Student: The target is a nuclear transport factor 2 family protein from Prauserella, possibly just one domain of it.

Target sequence: MREKRIWEVSMSGHFLAERALCTLENTGFQRGCESDFYAPYLDLLAPDISLEFGIPSGTPLQRSIRGKAAVEEFFVSGLHELFEELRVDGSVEFVGGRDKVAILGRESYRIRANGHRVEGKAFAVILEFADGLLVRDRRIKEMMEFVDAHRALSEGK

Starting minibinder, 90 residues: STVTVPANQLMFHMAAVNFIRVVKTIRLEPDDQRRLDRMLRELERLADEYGRLVMQGDTAPAVQRRLEELHRRILRAARGILALIRRALG

This is the structural model for those sequences.
Amino acid sequence: MREKRIWEVSMSGHFLAERALCTLENTGFQRGCESDFYAPYLDLLAPDISLEFGIPSGTPLQRSIRGKAAVEEFFVSGLHELFEELRVDGSVEFVGGRDKVAILGRESYRIRANGHRVEGKAFAVILEFADGLLVRDRRIKEMMEFVDAHRALSEGK
Amino acid sequence: STVTVPANQLMFHMAAVNFIRVVKTIRLEPDDQRRLDRMLRELERLADEYGRLVMQGDTAPAVQRRLEELHRRILRAARGILALIRRALG
């Protein structure tokens, strides 16, 4: 009993540390990490993470995604069903303190639904932390072209 | 605040903080634990300096060279910590 518990705790922590080092090695100064850009973010997710998008309803982008597994699935798979070639343009502005930060920047992507490329779209991301884990991610984005593309398809039906 | 930060540097700092957090959940035998604790304190100091410099938004070449040096030191320290864990649990 005691050895099994110790082994299970040690093996779990070791496995997570291996994953965290792999993420650290693939982050930072390296180019071509677009598919891995979210890996450090995913490592920080609390089990009860709330991801929220401040956009109009009526698109396939869910306005609220709750839970680590659902948020992971969104960034690994769901995001790519909506956007192609998504990138953050250059640097970001950082505002905030210990437990709550805002990240402001611009992004560019192709809208998969209609193939149109948009550039330099403003975003703000407000991140909230508890015990070193991300518990809330609120995103406000300039996404009118994305919304228009999906509203046009819906209305044409 | 109007600090402009390269996205990759912010992400590296976040990844280093996460590595430290995960390692703090690991328990080793007392002698290995003392060595782990010393190595963690060094890594924390490096990560704190890295984060402080990133958040200053200073584009001066000397600061960017310091950030590159800290990046390498952080990776070396993290690899050393994981090597200790592997040996202690193997």
């Amino acid at each position: 009993m005691r050895e099994k518990r110790i082994w299970e705790v040690s093996m779990s922590g070791h496995f997570l540390a291996e994953r965290a080092l792999c993420t650290l090695e693939n982050t930072g100064f390296q180019r071509g990490c677009e598919s891995d850009f979210y890996a450090p973010y995913l490592d920080l997710l609390a089990p009860d993470i709330s991801l929220e998008f401040g956009i109009p309803s009526g698109t396939p982008l869910q306005r609220s995604i709750r839970g680590k597994a659902a948020v992971e699935e969104f960034f690994v798979s769901g995001l790519h069903e909506l956007f192609e070639e998504l990138r953050v343009d250059g640097s970001v502005e950082f505002v905030g303190g210990r437990d709550k930060v805002a990240i402001l920047g611009r992004e560019s992507y192709r809208i998969r639904a209609n193939g149109h490329r948009v550039e330099g779209k403003a975003f703000a991301v407000i991140l909230e932390f508890a015990d070193g884990l991300l518990v809330r991610d609120r995103r406000i984005k300039e996404m009118m072209e994305f919304v228009d593309a999906h509203r046009a398809l819906s209305e044409g039906k | 605040s109007t600090v402009t930060v390269p996205a990759n540097q912010l992400m590296f700092h976040m990844a280093a903080v996460n590595f430290i957090r995960v390692v703090k959940t690991i328990r080793l035998e007392p002698d290995d634990q003392r060595r782990l604790d010393r190595m963690l304190r060094e890594l924390e100091r490096l990560a704190d300096e890295y984060g402080r410099l990133v958040m200053q938004g200073d584009t001066a070449p000397a600061v960017q060279r310091r950030l590159e040096e800290l990046h390498r030191r952080i990776l070396r320290a993290a690899r050393g910590i994981l090597a200790l864990i592997r040996r202690a649990l193997g």

What is the site like?

Tutor: It spans helices, strands and connecting loops, with both hydrophobic and charged side chains. All the structures and binding changes we discuss come from computation, not measurement.

Student: The first round edits the binder with N8→Q, T25→V and L75→D. What happens?

Tutor: Predicted binding is weaker, so we keep the start. Positions 8 and 25 lie in the binder's first helix and 75 in its third. Neither design has a reliably modelled placement on the target, so contacts cannot explain the difference.

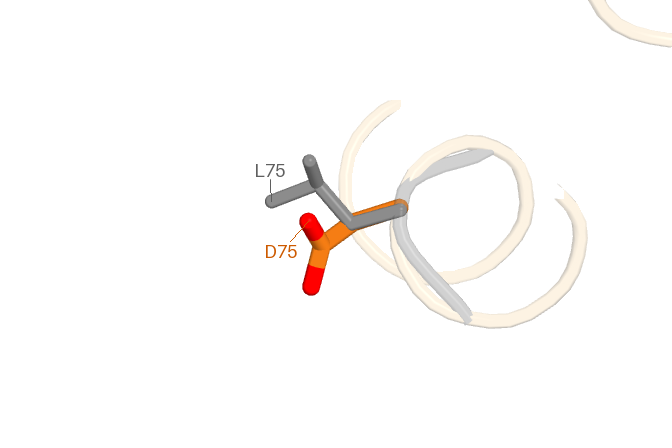
L75→D, with the old binder overlaid on the new pose and no target residue near enough to draw; close-ups show old side chains in gray, new ones in orange and target residues in blue. In every panel, a dashed line is a polar contact in that particular model; the text goes by what most predictions agree on, which may be fewer bonds.

Student: What about F19→W and R21→I in the first helix, with R79→E in the third?

Tutor: This is a poorer predicted binder than the start. Its placement is also uncertain, and no single edit can be blamed.

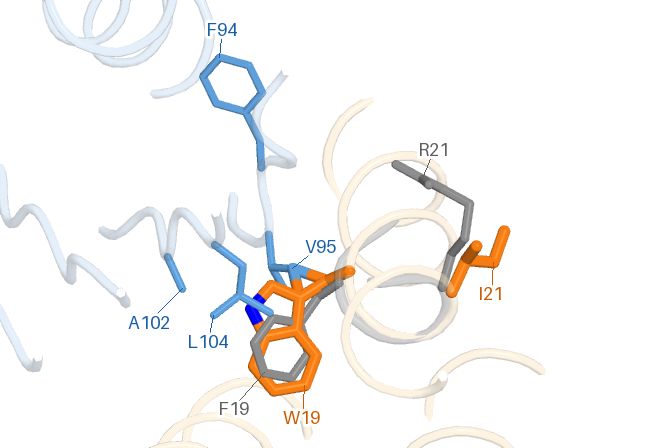
F19→W and R21→I near target F94, V95, A102 and L104, with the old binder overlaid on the new pose.

Student: And T4→F in the binder's strand, with R21→K and H71→N in its helices?

Tutor: The combination is computed to be unfavorable. There is still no dependable interface to interpret, and the start stays.

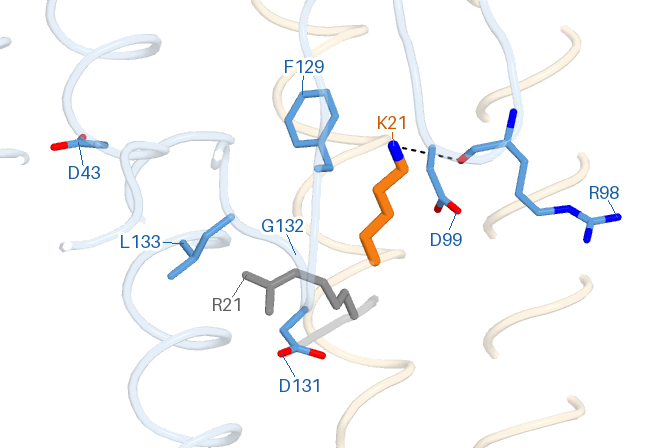
R21→K, with target residues including D43, R98 and D131.

Student: Next is L82→M, in the third helix.

Tutor: Predicted affinity is higher, and this becomes the best design so far. With leucine the binder has no trustworthy placement, whereas M82 rests against target A17, E18 and L21. Methionine's flexible, unbranched chain may fit this helical surface more easily.

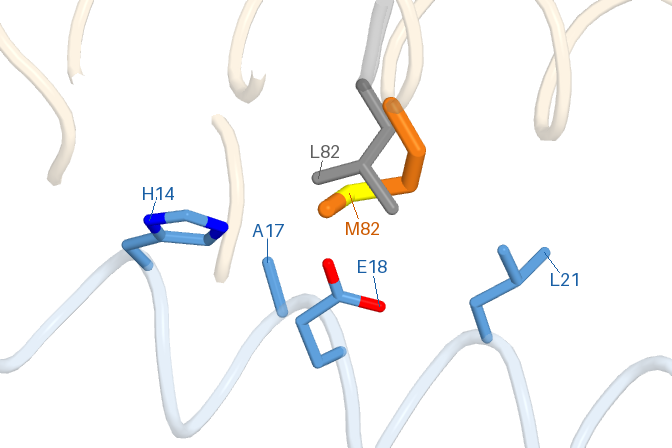
L82→M beside target H14, A17, E18 and L21.

Student: What does R86→F do, one turn along?

Tutor: Predicted binding is about the same, so R86 stays. The arginine's salt bridge to target E18 gives way to ring packing against target H14 and E18, and binder N18 loses its hydrogen bond to target D43. The packing may roughly offset those losses.

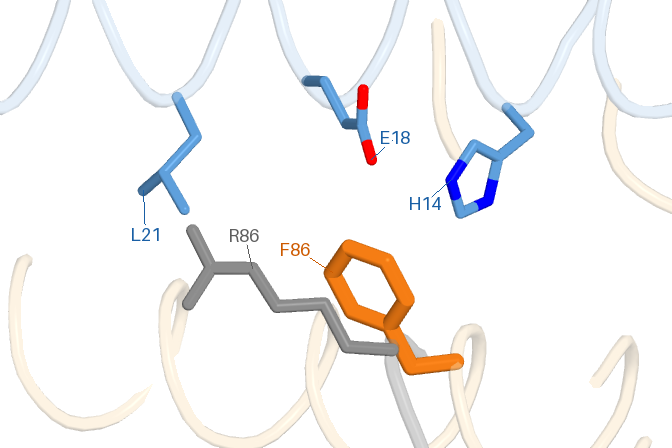
R86→F beside target H14, E18 and L21.

Student: How does M11→R fare in the first helix?

Tutor: Predicted binding is much stronger, and the edit is carried forward. Methionine packs against target F37. Arginine keeps that contact, adds target G28 and hydrogen bonds to the backbone of target V88. Its long stem and polar tip seem suited to a place where an aromatic ring neighbors loop backbone.

Elsewhere, binder V5, M14 and A15 gain packing on target F94, F37 and T23 respectively, while binder N8 leaves target G28 and binder N18 loses its contacts with target D43.

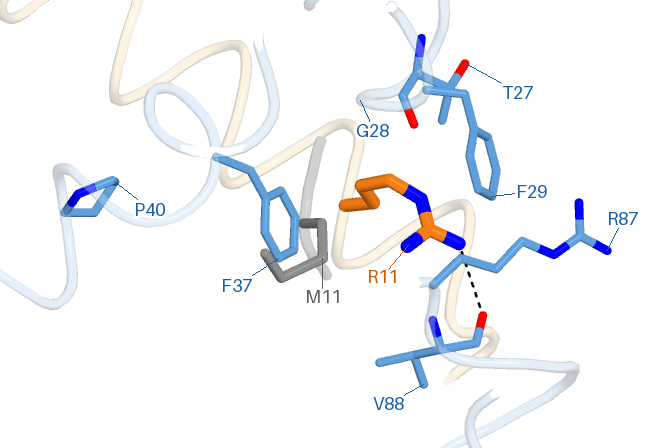
M11→R among target residues including G28, F37, R87 and V88.

Student: What about P6→K, in the binder's strand?

Tutor: It is expected to hurt badly, and is dropped. P6 only grazes target G90 and S91, yet with lysine the binder has no reliable placement. Proline's rigidity may help shape the backbone where the strand meets the first helix.

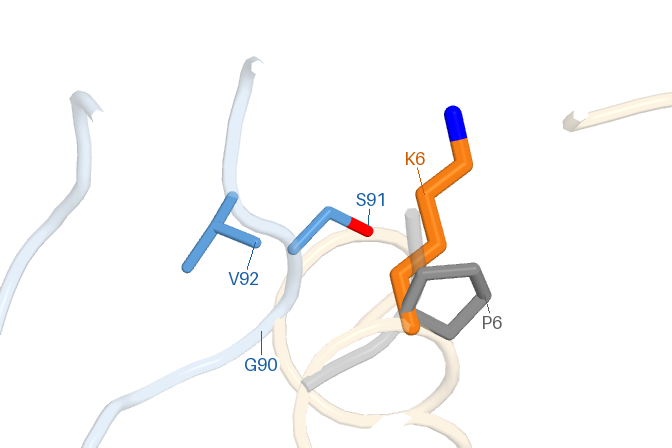
P6→K near target G90, S91 and V92, with the variant overlaid on the earlier pose.

Student: And its neighbor, V5→Y?

Tutor: Predicted affinity is far lower, so valine stays. V5 pairs backbone to backbone with target V92 and packs against target F94. With tyrosine the placement becomes uncertain, perhaps because the ring is too bulky to let the strands pair.

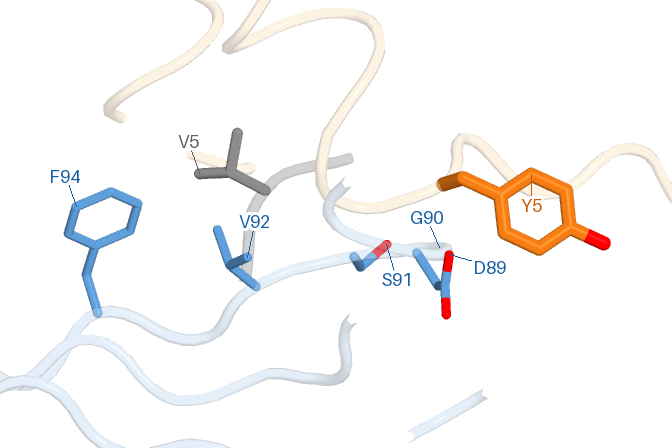
V5→Y near target V92 and F94, with the variant overlaid on the earlier pose.

Student: Now L89→F, at the end of the third helix.

Tutor: The edit is computed to be roughly neutral and is not kept. Both side chains lie against target S10 and H14, so the ring appears to fit without adding anything.

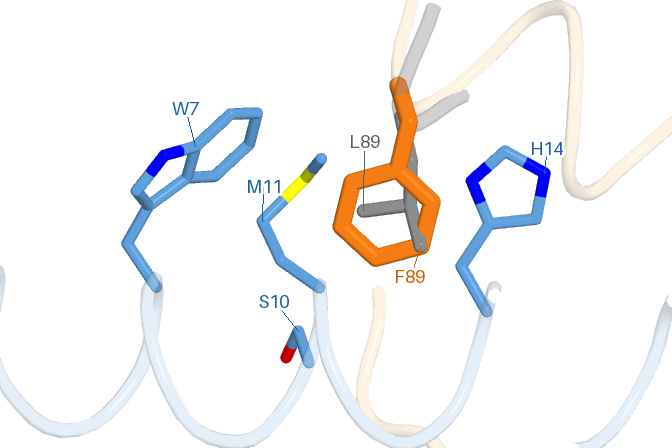
L89→F beside target W7, S10, M11 and H14.

Student: What if P6→D, R11→M and R35→E come together?

Tutor: That makes a poorer predicted binder, and all three are discarded. Binder M11 touches target F37 and P40 but lacks arginine's hydrogen bond to target V88. D6 only brushes target S91, and position 35, in the second helix, has no lasting contact either way.

Binder M14 and N18 gain packing on target L44, but binder V5 leaves target F94, and binder A7 loses its backbone bond to target G90. Removing the arginine plausibly contributes, though this round does not isolate it.

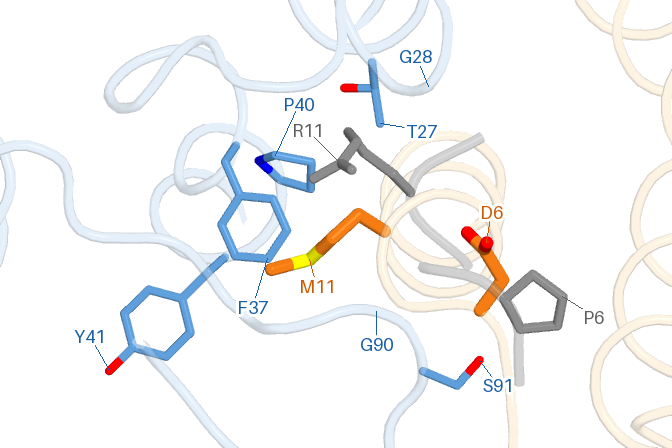
R11→M and P6→D, with target residues including F37, P40, G90 and S91.

Student: How about P6→I, A16→W and R21→Y?

Tutor: Predicted binding is much weaker, so none is kept. Beforehand, binder A16 skims target L24 and binder R21 forms a salt bridge with target D43. Afterward there is no dependable placement. Losing the charge pair, losing proline or adding bulk could each matter.

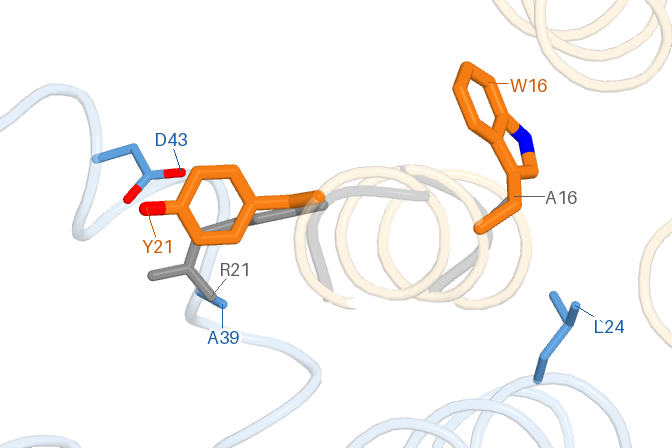
R21→Y and A16→W near target L24, A39 and D43, with the variant overlaid on the earlier pose.

Student: Next come V5→I, N8→K and T25→R.

Tutor: Together they give far higher predicted affinity and become the best design so far. Binder I5 keeps valine's backbone bond to target V92 and its packing on target F94. Isoleucine is still branched and suited to strands, and may fill the space better. Binder K8 only grazes target T27, much as asparagine does, and position 25 trades slight contact with target V9 and G13 for slight contact with target L16.

Binder A7 gains packing on target D89 and G90, and binder L10 on target F37, while binder A15 leaves target T23. That suggests closer seating near the strand, but the credit cannot be divided among the edits.

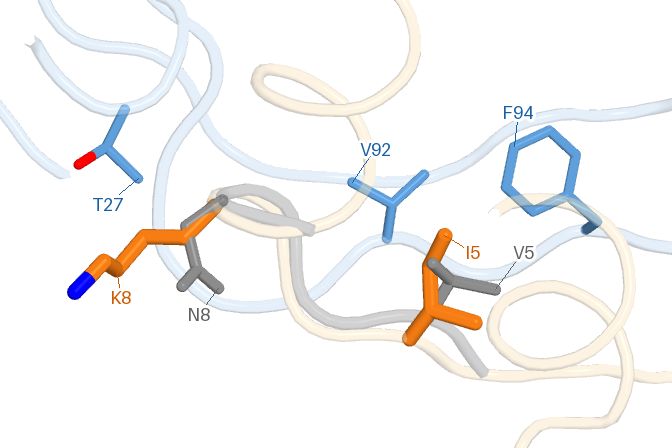
V5→I and N8→K beside target T27, V92 and F94.

Student: What does R79→Q do in the third helix?

Tutor: It is expected to hurt, so arginine stays. R79 packs against target E25 and forms a salt bridge with it, while neutral glutamine makes no lasting contact. The packing just gained by binder A7 and L10 also disappears. The charge pair probably helps hold the binder in position.

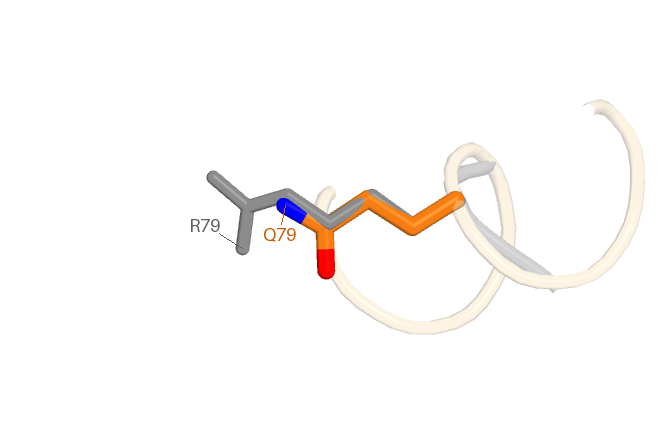
R79→Q, with the old binder overlaid on the new pose and no target residue near enough to draw.

Student: And T4→H, N18→F and R21→K?

Tutor: The set is computed to be strongly unfavorable and is dropped. Binder T4 and N18 touch the target only lightly, whereas binder R21 lies against target A39 and P40 and pairs with target D43. The variant has no reliable placement. Lysine preserves the charge, so either arginine's shape matters or the other edits are responsible.

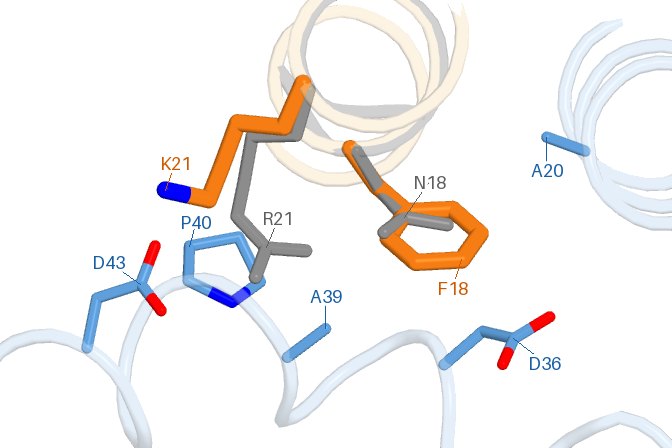
N18→F and R21→K near target residues including A39, P40 and D43, with the variant overlaid on the earlier pose.

Student: What about R72→E, in the third helix?

Tutor: Predicted affinity is much lower, and R72 stays. Neither side chain contacts the target consistently, so direct contacts do not explain it, though binder A7 and L10 again lose packing. Reversing the charge might disturb the binder's own helices or add repulsion from the acidic target.

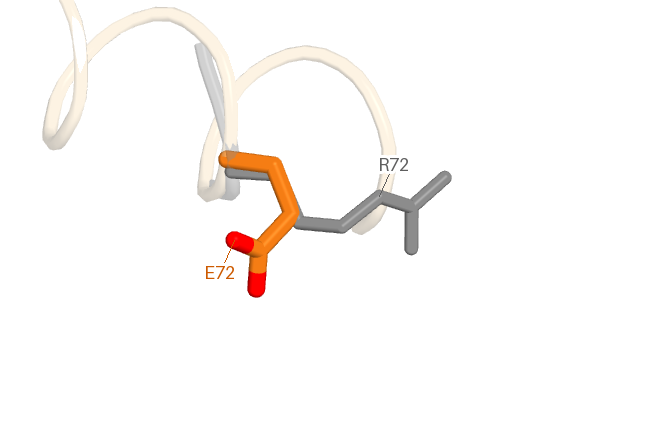
R72→E, with no target residue near enough to draw.

Student: How do F12→Y, F19→L and I85→L fare?

Tutor: They make a far poorer predicted binder and are not kept. Binder F12 packs on target L24 and T27, binder F19 on target A20 and L21, and binder I85 on target H14. The edits look conservative, yet the placement becomes uncertain. Exact shape may matter at one or more of these positions.

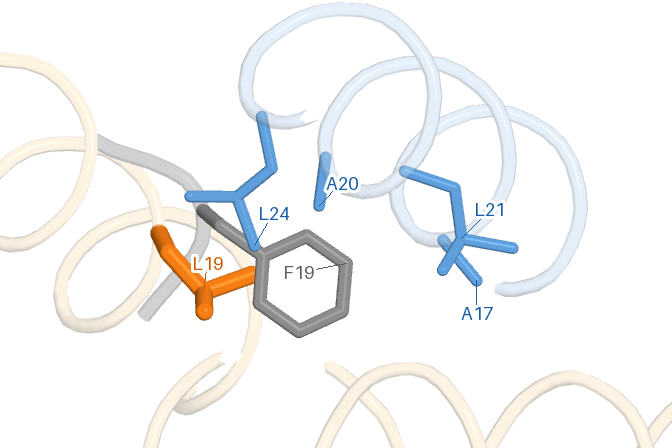
F19→L beside target A17, A20, L21 and L24.

Student: And V22→M, in the first helix?

Tutor: Predicted binding is far weaker, so valine stays. Methionine keeps valine's contacts with target L16 and A17 and adds target A20. However, binder A7 loses target D89, and binder R11 moves away from the like-charged target R87. The longer chain may shift the helix, so an extra contact need not be a gain.

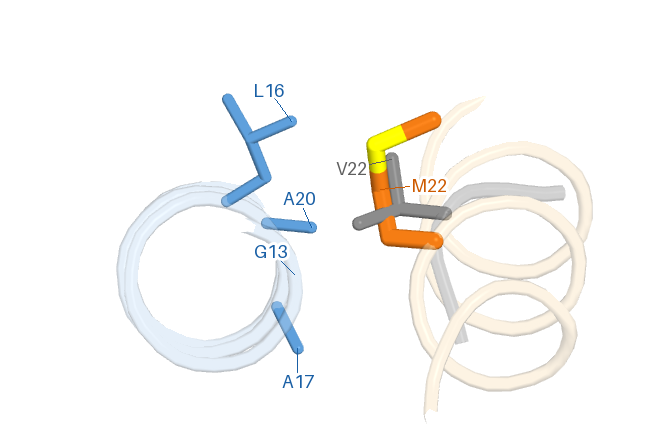
V22→M beside target G13, L16, A17 and A20.

Student: What about R27→S, in the loop after that helix?

Tutor: It is expected to hurt greatly, and is dropped. The backbone of binder R27 hydrogen bonds to target S10, which serine only brushes. Binder A7 loses target D89, and binder L10 loses target F37 and V92. Since the lost bond comes from the backbone, arginine may act indirectly by holding the loop in shape.

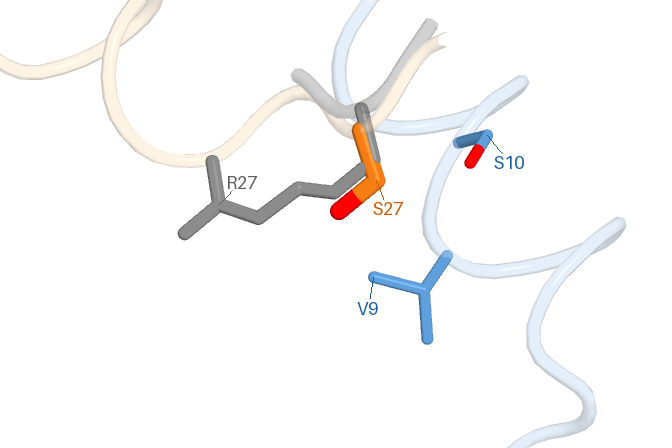
R27→S beside target V9 and S10.

Student: Which design is best overall?

Tutor: The one carrying L82→M, M11→R, V5→I, N8→K and T25→R. Its predicted binding is far stronger than the start's, and its interface is modelled with confidence.

Final sequence: STVTIPAKQLRFHMAAVNFIRVVKRIRLEPDDQRRLDRMLRELERLADEYGRLVMQGDTAPAVQRRLEELHRRILRAARGIMALIRRALG

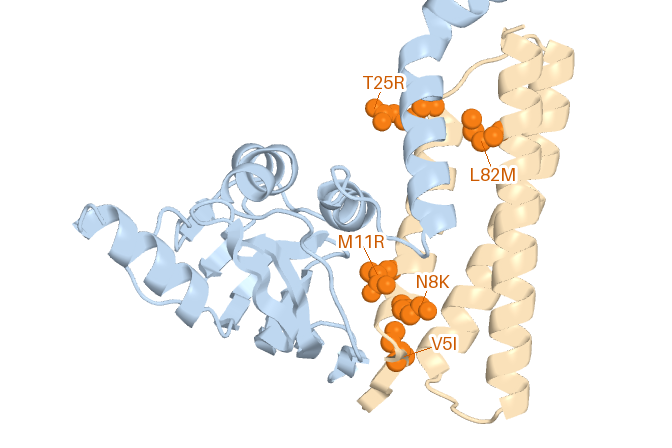
The final complex, with the target in pale blue, the binder in pale orange and side chains that differ from the start as orange spheres.

Student: So what does this target want from a binder?

Tutor: The predictions favor a binder strand paired with target V92, F94 and G96, with a branched aliphatic side chain at binder position 5 and proline at 6. They favor arginine at binder 11, which in the final model packs on target F37, bonds to the backbone of target V88 and forms a salt bridge with target D89.

Along the target helix from H14 to L24, they favor hydrophobic packing: methionine at binder 82, compact valine at 22 and, less certainly, phenylalanines at 12 and 19. Binder R79 pairs with target E25, and binder R21 with target D43, though R21 is never edited alone. Binder positions 86 and 89 tolerate phenylalanine without predicted gain.

The predictions argue against tyrosine at binder 5, lysine at 6, methionine at 22, glutamine at 79, serine at 27 and a charge reversal at 72, even though that position makes no lasting contact with the target.